Client: The target is the flagellar protein FliT from Azoarcus: MSALQHFQAMAECAAQMREAAVAHDWDKLTALEKDLAAMRDTARANIDPAGITDAAERETILGLLQQILDDEVTIRSHADPWMESTRKWLAQANRGKAMKNAYSRLDF

The starting minibinder is: EEEEEEEEEEEILIIILEEFLERIRRRAERSSHSIESILFFFFPYLDLFFIFLRRHFAGGDGFPFSEEEREELSFLRKILKQ

The predicted pose of the binder on its target:
Amino acid sequence: MSALQHFQAMAECAAQMREAAVAHDWDKLTALEKDLAAMRDTARANIDPAGITDAAERETILGLLQQILDDEVTIRSHADPWMESTRKWLAQANRGKAMKNAYSRLDF
Amino acid sequence: EEEEEEEEEEEILIIILEEFLERIRRRAERSSHSIESILFFFFPYLDLFFIFLRRHFAGGDGFPFSEEEREELSFLRKILKQ
């Protein structure tokens, strides 16, 4: 499979996961997560990122990546609205704390 | 005490997940970044996303992070420092 075909398959799986999350079909979401994880492992093992040099292919792949990311944000927002609200609060309220802790551990 | 530690780990998971997402999106917006550099963050981001889903839907027992998950989170935090 080409690099493009790997990302196309992943994007299609992520879209199905989004639909499952919107429908609150959590059993289907869990099954699709296993499929996406296997596709991710296959893509990571078989794609040479340095070999993706064609500009049109690069842009198509970037579009697929953005689609996957958007779908994952949607999935998380439907999976647990309480967690999504907490996530937004934590990201804004504790961003400085988490960044400070990460940088403090750099100083060892 | 253990509950506080797990809440802090959950906060850290969410923050790291958001940082990887932001780096991927910013790099994807710039034509000067190679696809290799974008995928360097994209594949670990999927690992974080799967950890998130498993903690909430895959029938995780209690919510302590496994030793493997803690090691992965520690490694990914180091990547963010790059």

Consultant: Every structure and outcome here comes from a structural model, so the effects are plausible predictions that no measurement has verified.

Client: The first candidate swaps L21V, E36F and K81Y into the binder. How does it fare?

Consultant: It scores far below the starting design, which stays the baseline. Originally, Leu21 in the binder's first helix meets FliT's Leu69, Glu36 in the second meets FliT's Pro49, and Lys81 in the third has no consistent partner. The model cannot place the altered binder reliably, so the cause is unclear.

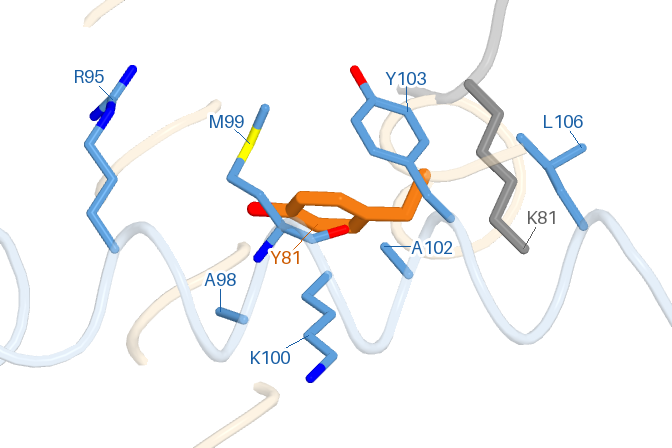
K81Y overlaid on the earlier pose near FliT's Met99 and Tyr103, with the old side chain gray, the new one orange and target residues blue. These views use one predicted model apiece and draw its polar contacts as dashes; only those that persist from model to model count as bonds in the text.

Client: What about R25V, F43E and F52L?

Consultant: Predicted binding weakens sharply, with no dependable pose. The swaps remove Arg25's salt bridge to FliT's Asp70, shrink Phe52 beside FliT's Arg76, and replace the ring of Phe43, which lies against FliT's Phe7, Arg40, Ala43 and Arg44. Glutamate might suit those arginines, but it offers little nonpolar surface.

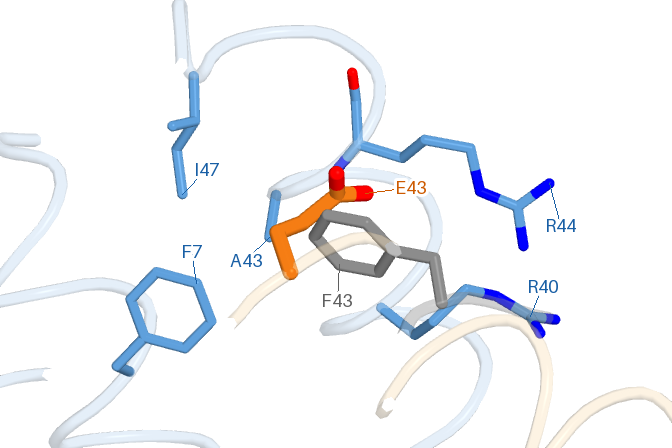
F43E overlaid on the earlier pose, with FliT's Phe7, Arg40, Ala43 and Arg44.

Client: And D47W with L53A?

Consultant: By the model, that candidate is far less likely to bind. Tryptophan cannot reproduce Asp47's salt bridges to FliT's Arg40 and Arg44, and alanine has less reach than Leu53, which touches FliT's Glu33. Either loss could explain why no clear pose emerges.

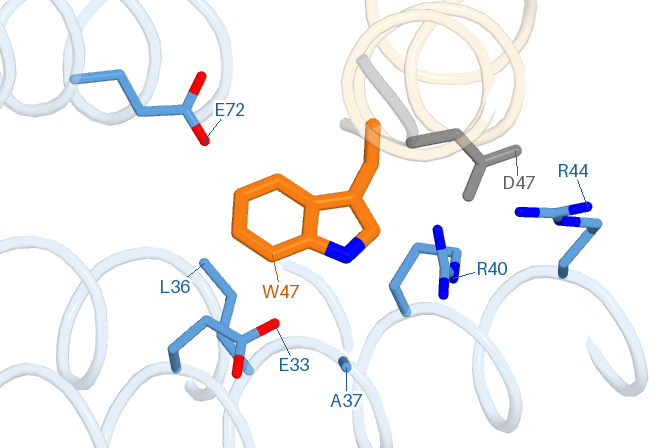
D47W overlaid on the earlier pose, with FliT's Arg40 and Arg44.

Client: How do L46R and F57Y do?

Consultant: They score far below the baseline, and the placement is uncertain. Leu46 rests against FliT's Arg40, where another arginine could be repelled. Phe57 sits among FliT's nonpolar Trp26, Leu29 and Ala79, where an added hydroxyl might lack a partner.

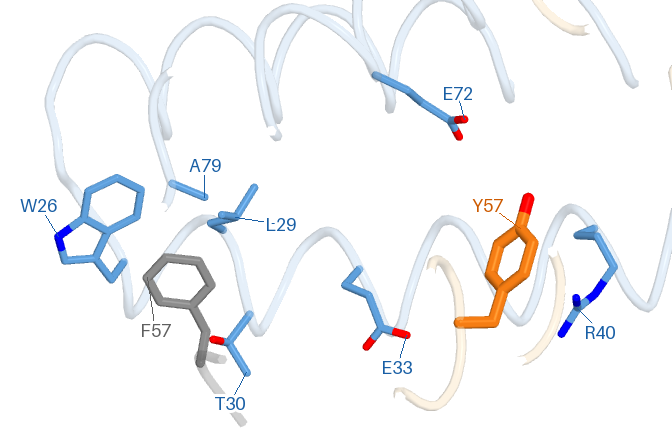
F57Y overlaid on the earlier pose, with FliT's Trp26, Leu29 and Ala79.

Client: What happens with E18R and L39V?

Consultant: The modelled interface deteriorates badly. Glu18 forms salt bridges with FliT's Arg76 and Arg87, whereas Arg18 loses both and touches FliT's Val73. Val39 keeps Leu39's contacts with FliT's Phe7 and Pro49 but no longer reaches Leu65. The binder shifts, losing its Arg25 salt bridge and the hydrogen bond from its His33 backbone to FliT's Arg58. Charge reversal is a plausible cause, though it isn't tested alone.

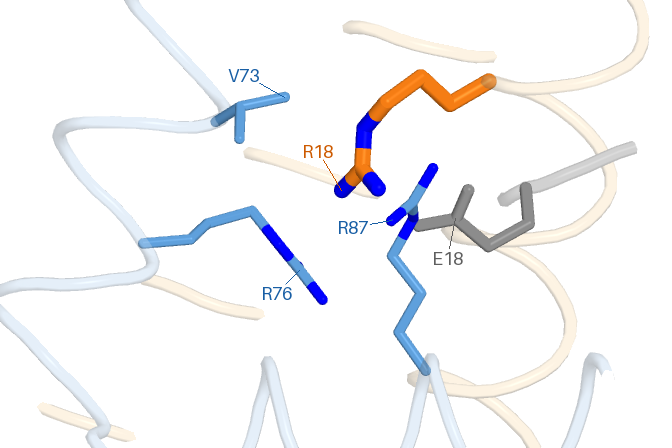
E18R with FliT's Val73, Arg76 and Arg87.

Client: Suppose we combine R25Q, R54A and F57E.

Consultant: That is expected to reduce affinity greatly, and no pose is trustworthy. Arg25 and Arg54 give up salt bridges to FliT's Asp70 and Glu33, respectively. Position 57 also brings a negative charge to a nonpolar patch near Glu33, which may add repulsion.

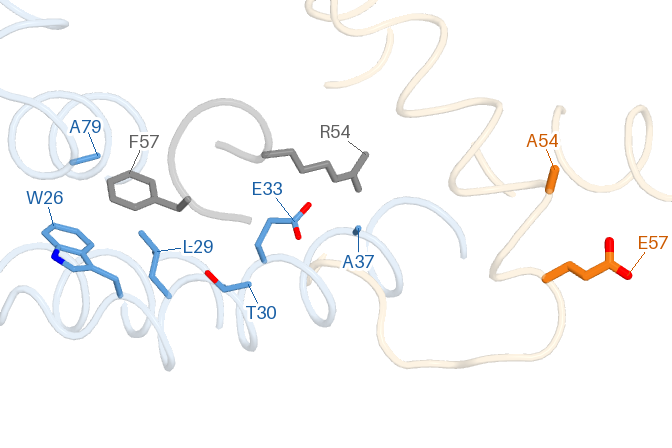
F57E and R54A overlaid on the earlier pose, with FliT's Trp26, Leu29 and Glu33.

Client: What do F50Y and F57K do?

Consultant: They score about level with the baseline, which stays. Phe50 lies against FliT's Glu33, Leu36, Ala37 and Arg40, and tyrosine retains only Glu33 and Ala37. Lys57 leaves the old ring's partners, instead touching FliT's Thr30 and forming a salt bridge with Glu33. That bridge, along with new contacts to FliT's tail, may offset the lost packing.

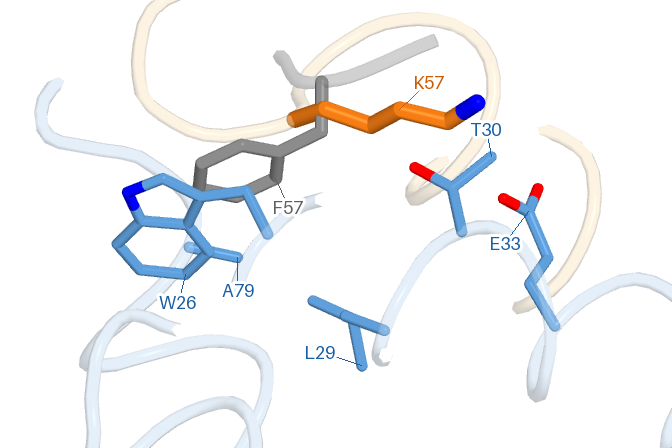
F57K with FliT's Trp26, Leu29, Thr30 and Glu33.

Client: And L46Q with F50D?

Consultant: The model finds binding much less likely and settles on no clear arrangement. Both swaps make the binder's second helix more polar where it covers FliT's Arg40. Aspartate at 50 would also approach FliT's Leu36 and acidic Glu33, probably a poor setting for a short, charged side chain.

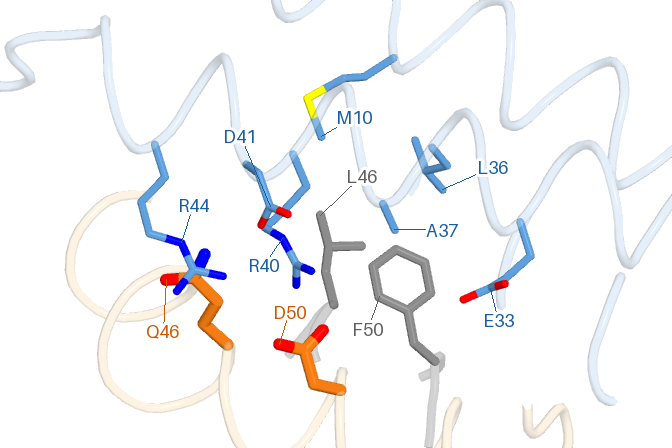
F50D and L46Q overlaid on the earlier pose, with FliT's Glu33, Leu36 and Arg40.

Client: How about E11K, E36R and L39Y?

Consultant: This candidate scores far below the baseline and has no reliable pose. Glu11 only grazes FliT's Leu90, and Glu36 rests on FliT's Pro49; both charges are reversed. Leu39 fits among FliT's Phe7, Pro49 and Leu65, where tyrosine may be too bulky.

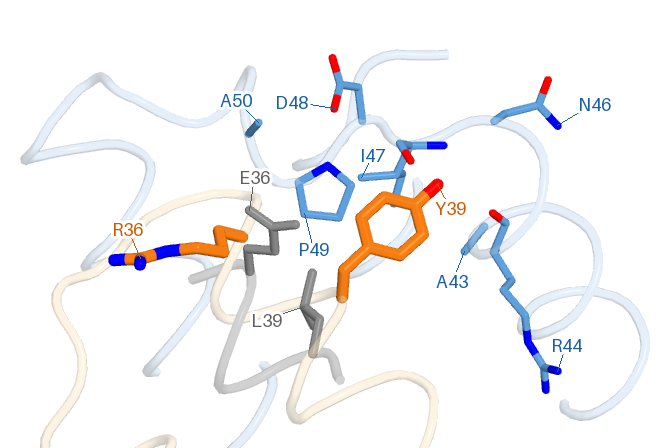
L39Y and E36R overlaid on the earlier pose, with FliT's Ala43, Pro49 and Ala50.

Client: What comes of I35Q and F57N?

Consultant: Predicted affinity drops steeply. Ile35 nestles against FliT's Ile52 and Leu62, while Phe57 covers the Trp26 patch. Polar amides at both ends of the second helix probably loosen that hydrophobic grip, although the pose is too uncertain to show it.

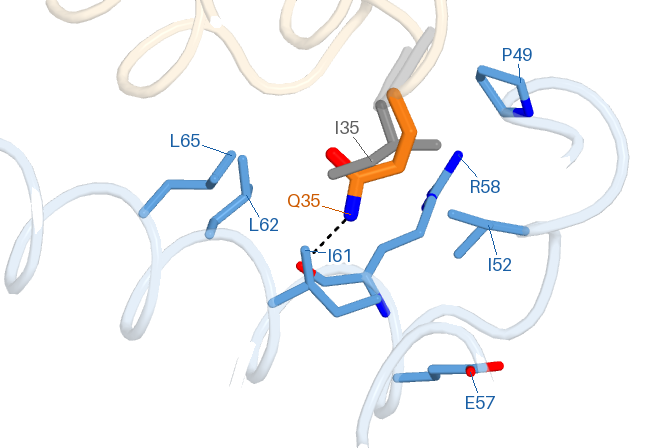
I35Q with FliT's Ile52, Leu62 and Leu65.

Client: And I14V with E19R?

Consultant: Predicted binding is essentially unchanged, so neither swap is kept. Ile14 leans on FliT's Arg87, while the shorter valine merely brushes FliT's Met83. Position 19 skims FliT's Met99 with either charge. Both positions appear peripheral.

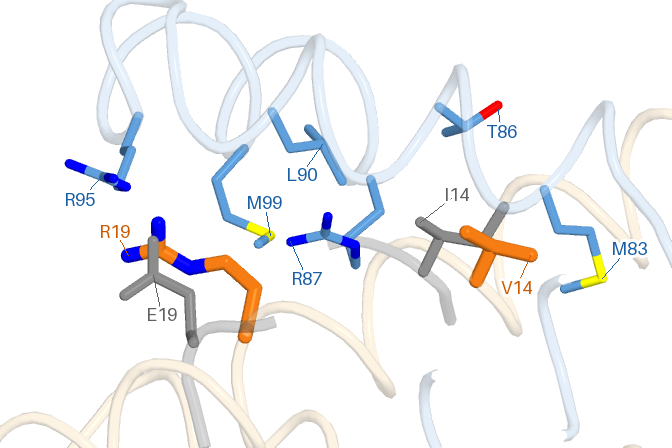
I14V and E19R with FliT's Met83, Arg87 and Met99.

Client: What about F42W and F49Y?

Consultant: The modelled interface deteriorates severely, leaving no credible pose. Phe42 is surrounded by FliT's Phe7, Met10, Leu65, Ile68 and Leu69, and Phe49 by FliT's Met17, Glu72, Ile75 and Arg76. Such enclosed sites may lack room for a larger ring or an extra hydroxyl.

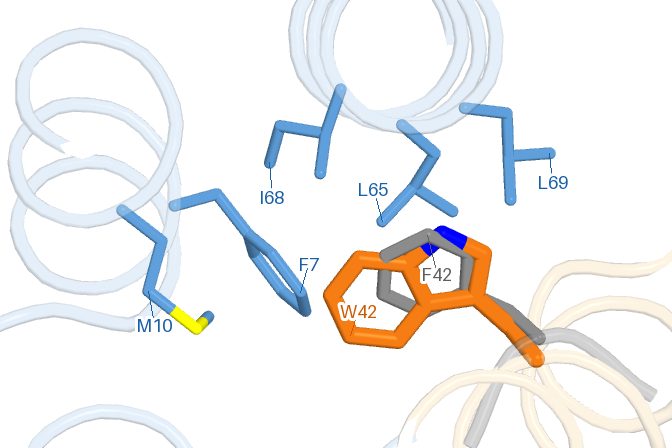
F42W with FliT's Phe7, Met10, Leu65, Ile68 and Leu69.

Client: How do I24V, H56Q and F57L compare?

Consultant: They score above the baseline, and all three carry forward. Val24 preserves isoleucine's contact with FliT's Leu69. Gln56 rests against FliT's Asp80, which histidine only brushed. Leu57 keeps FliT's Trp26 and Leu29 and trades Ala79 for Thr30, while the binder's Leu53 now reaches Leu29 too. Leucine may fit this patch better than a ring, but the credit belongs to the set.

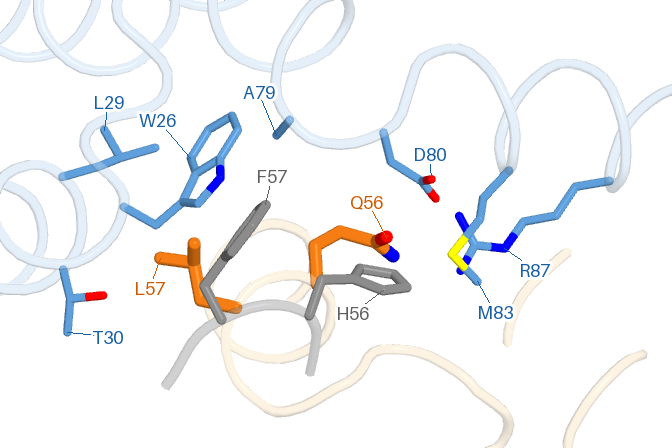
F57L and H56Q with FliT's Trp26, Leu29, Thr30 and Asp80.

Client: On that baseline, what do L21R and F50L do?

Consultant: They are predicted to strengthen binding, and both join the baseline. Like leucine, Arg21 touches FliT's Leu69, but it also hydrogen-bonds to that residue's backbone, reaches Val73 and forms salt bridges with Asp70 and Glu72. Leu50 keeps phenylalanine's partners, though the binder's Phe42 and Phe49 shed some contacts. Arginine's long stem and charged tip seem well matched to this mixed surface, but the pair is only tested together.

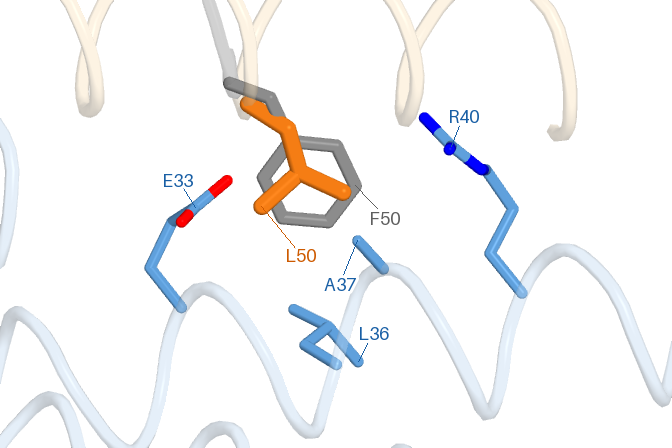
F50L with FliT's Glu33, Leu36, Ala37 and Arg40.

Client: And E36I with F49K?

Consultant: Those are expected to reduce affinity substantially, so the baseline stands. Ile36 touches FliT's Pro49 and Ala50, just as glutamate does. Lys49 keeps FliT's Glu72 but loses Met17 and Ile75. The binder shifts, and its Arg21 loses the backbone hydrogen bond and the Val73 contact. Giving up Phe49's nonpolar packing looks the likelier cause.

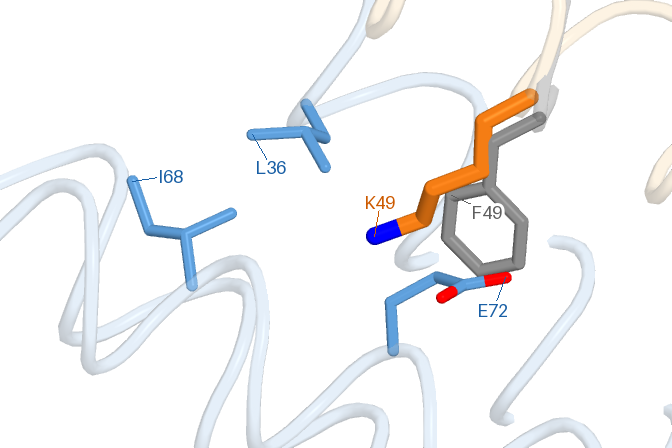
F49K with FliT's Leu36, Ile68 and Glu72, the old binder overlaid on the new pose.

Client: What about I15E and A28I?

Consultant: The modelled interface improves, and both swaps are kept. Position 15 has no lasting target contact before or after. Ala28 hardly reaches FliT's Leu62 and Gln66, whereas isoleucine settles against Leu62 and Leu65. Filling that space probably helps, even though the binder's Arg54 loses its salt bridge to FliT's Glu33.

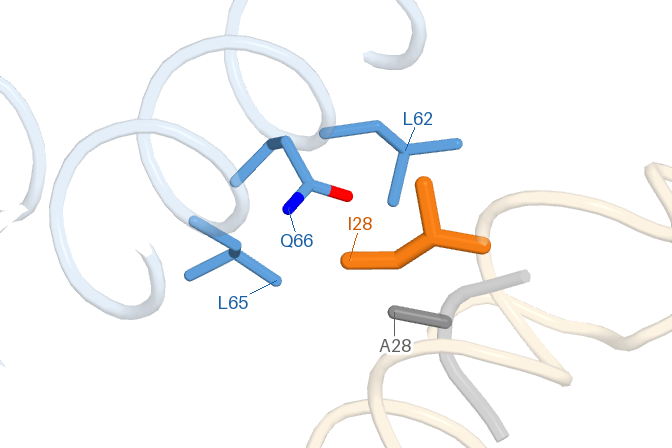
A28I with FliT's Leu62, Leu65 and Gln66.

Client: Which design is best overall?

Consultant: That one, carrying I15E, L21R, I24V, A28I, F50L, H56Q and F57L. It scores far above the start, with a confidently predicted interface. Its sequence is: EEEEEEEEEEEILIEILEEFRERVRRRIERSSHSIESILFFFFPYLDLFLIFLRRQLAGGDGFPFSEEEREELSFLRKILKQ

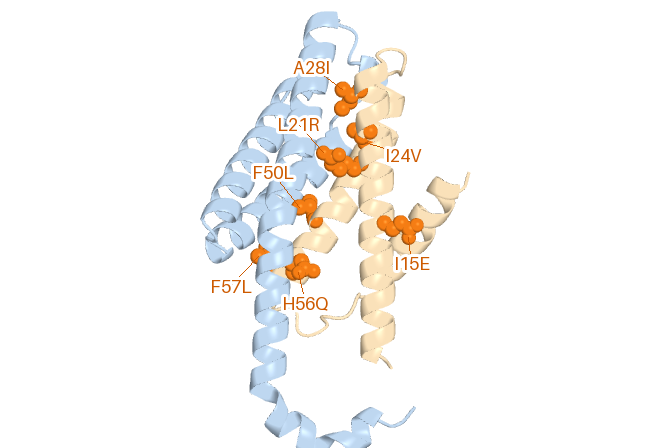
The final complex, with FliT pale blue, the binder pale orange and side chains that differ from the start as orange spheres.

Client: So what does FliT want from a binder?

Consultant: The predictions favor a largely hydrophobic second helix. The binder's Ile35, Leu39, Phe42 and Phe43 cover FliT's surface around Phe7, Leu62 and Leu65, and Phe49 meets FliT's Met17 and Ile75. Leucine suffices at binder positions 50 and 57, the latter beside FliT's Trp26. From the first helix, Val24 and Ile28 extend the nonpolar contact.

Charges are favored where they complement FliT: the binder's Glu18 against Arg76, its Asp47 against Arg40 and Arg44, and its Arg21 against Glu72.

Since swaps always come in groups, the cautions are inferences. The predictions argue against removing the acids at 18 and 47, enlarging the residues at 39 and 42, or putting polar side chains at 35, 43, 46 and 49. They also disfavor acids at 50 and 57, although lysine at 57 appears tolerable when it pairs with FliT's Glu33.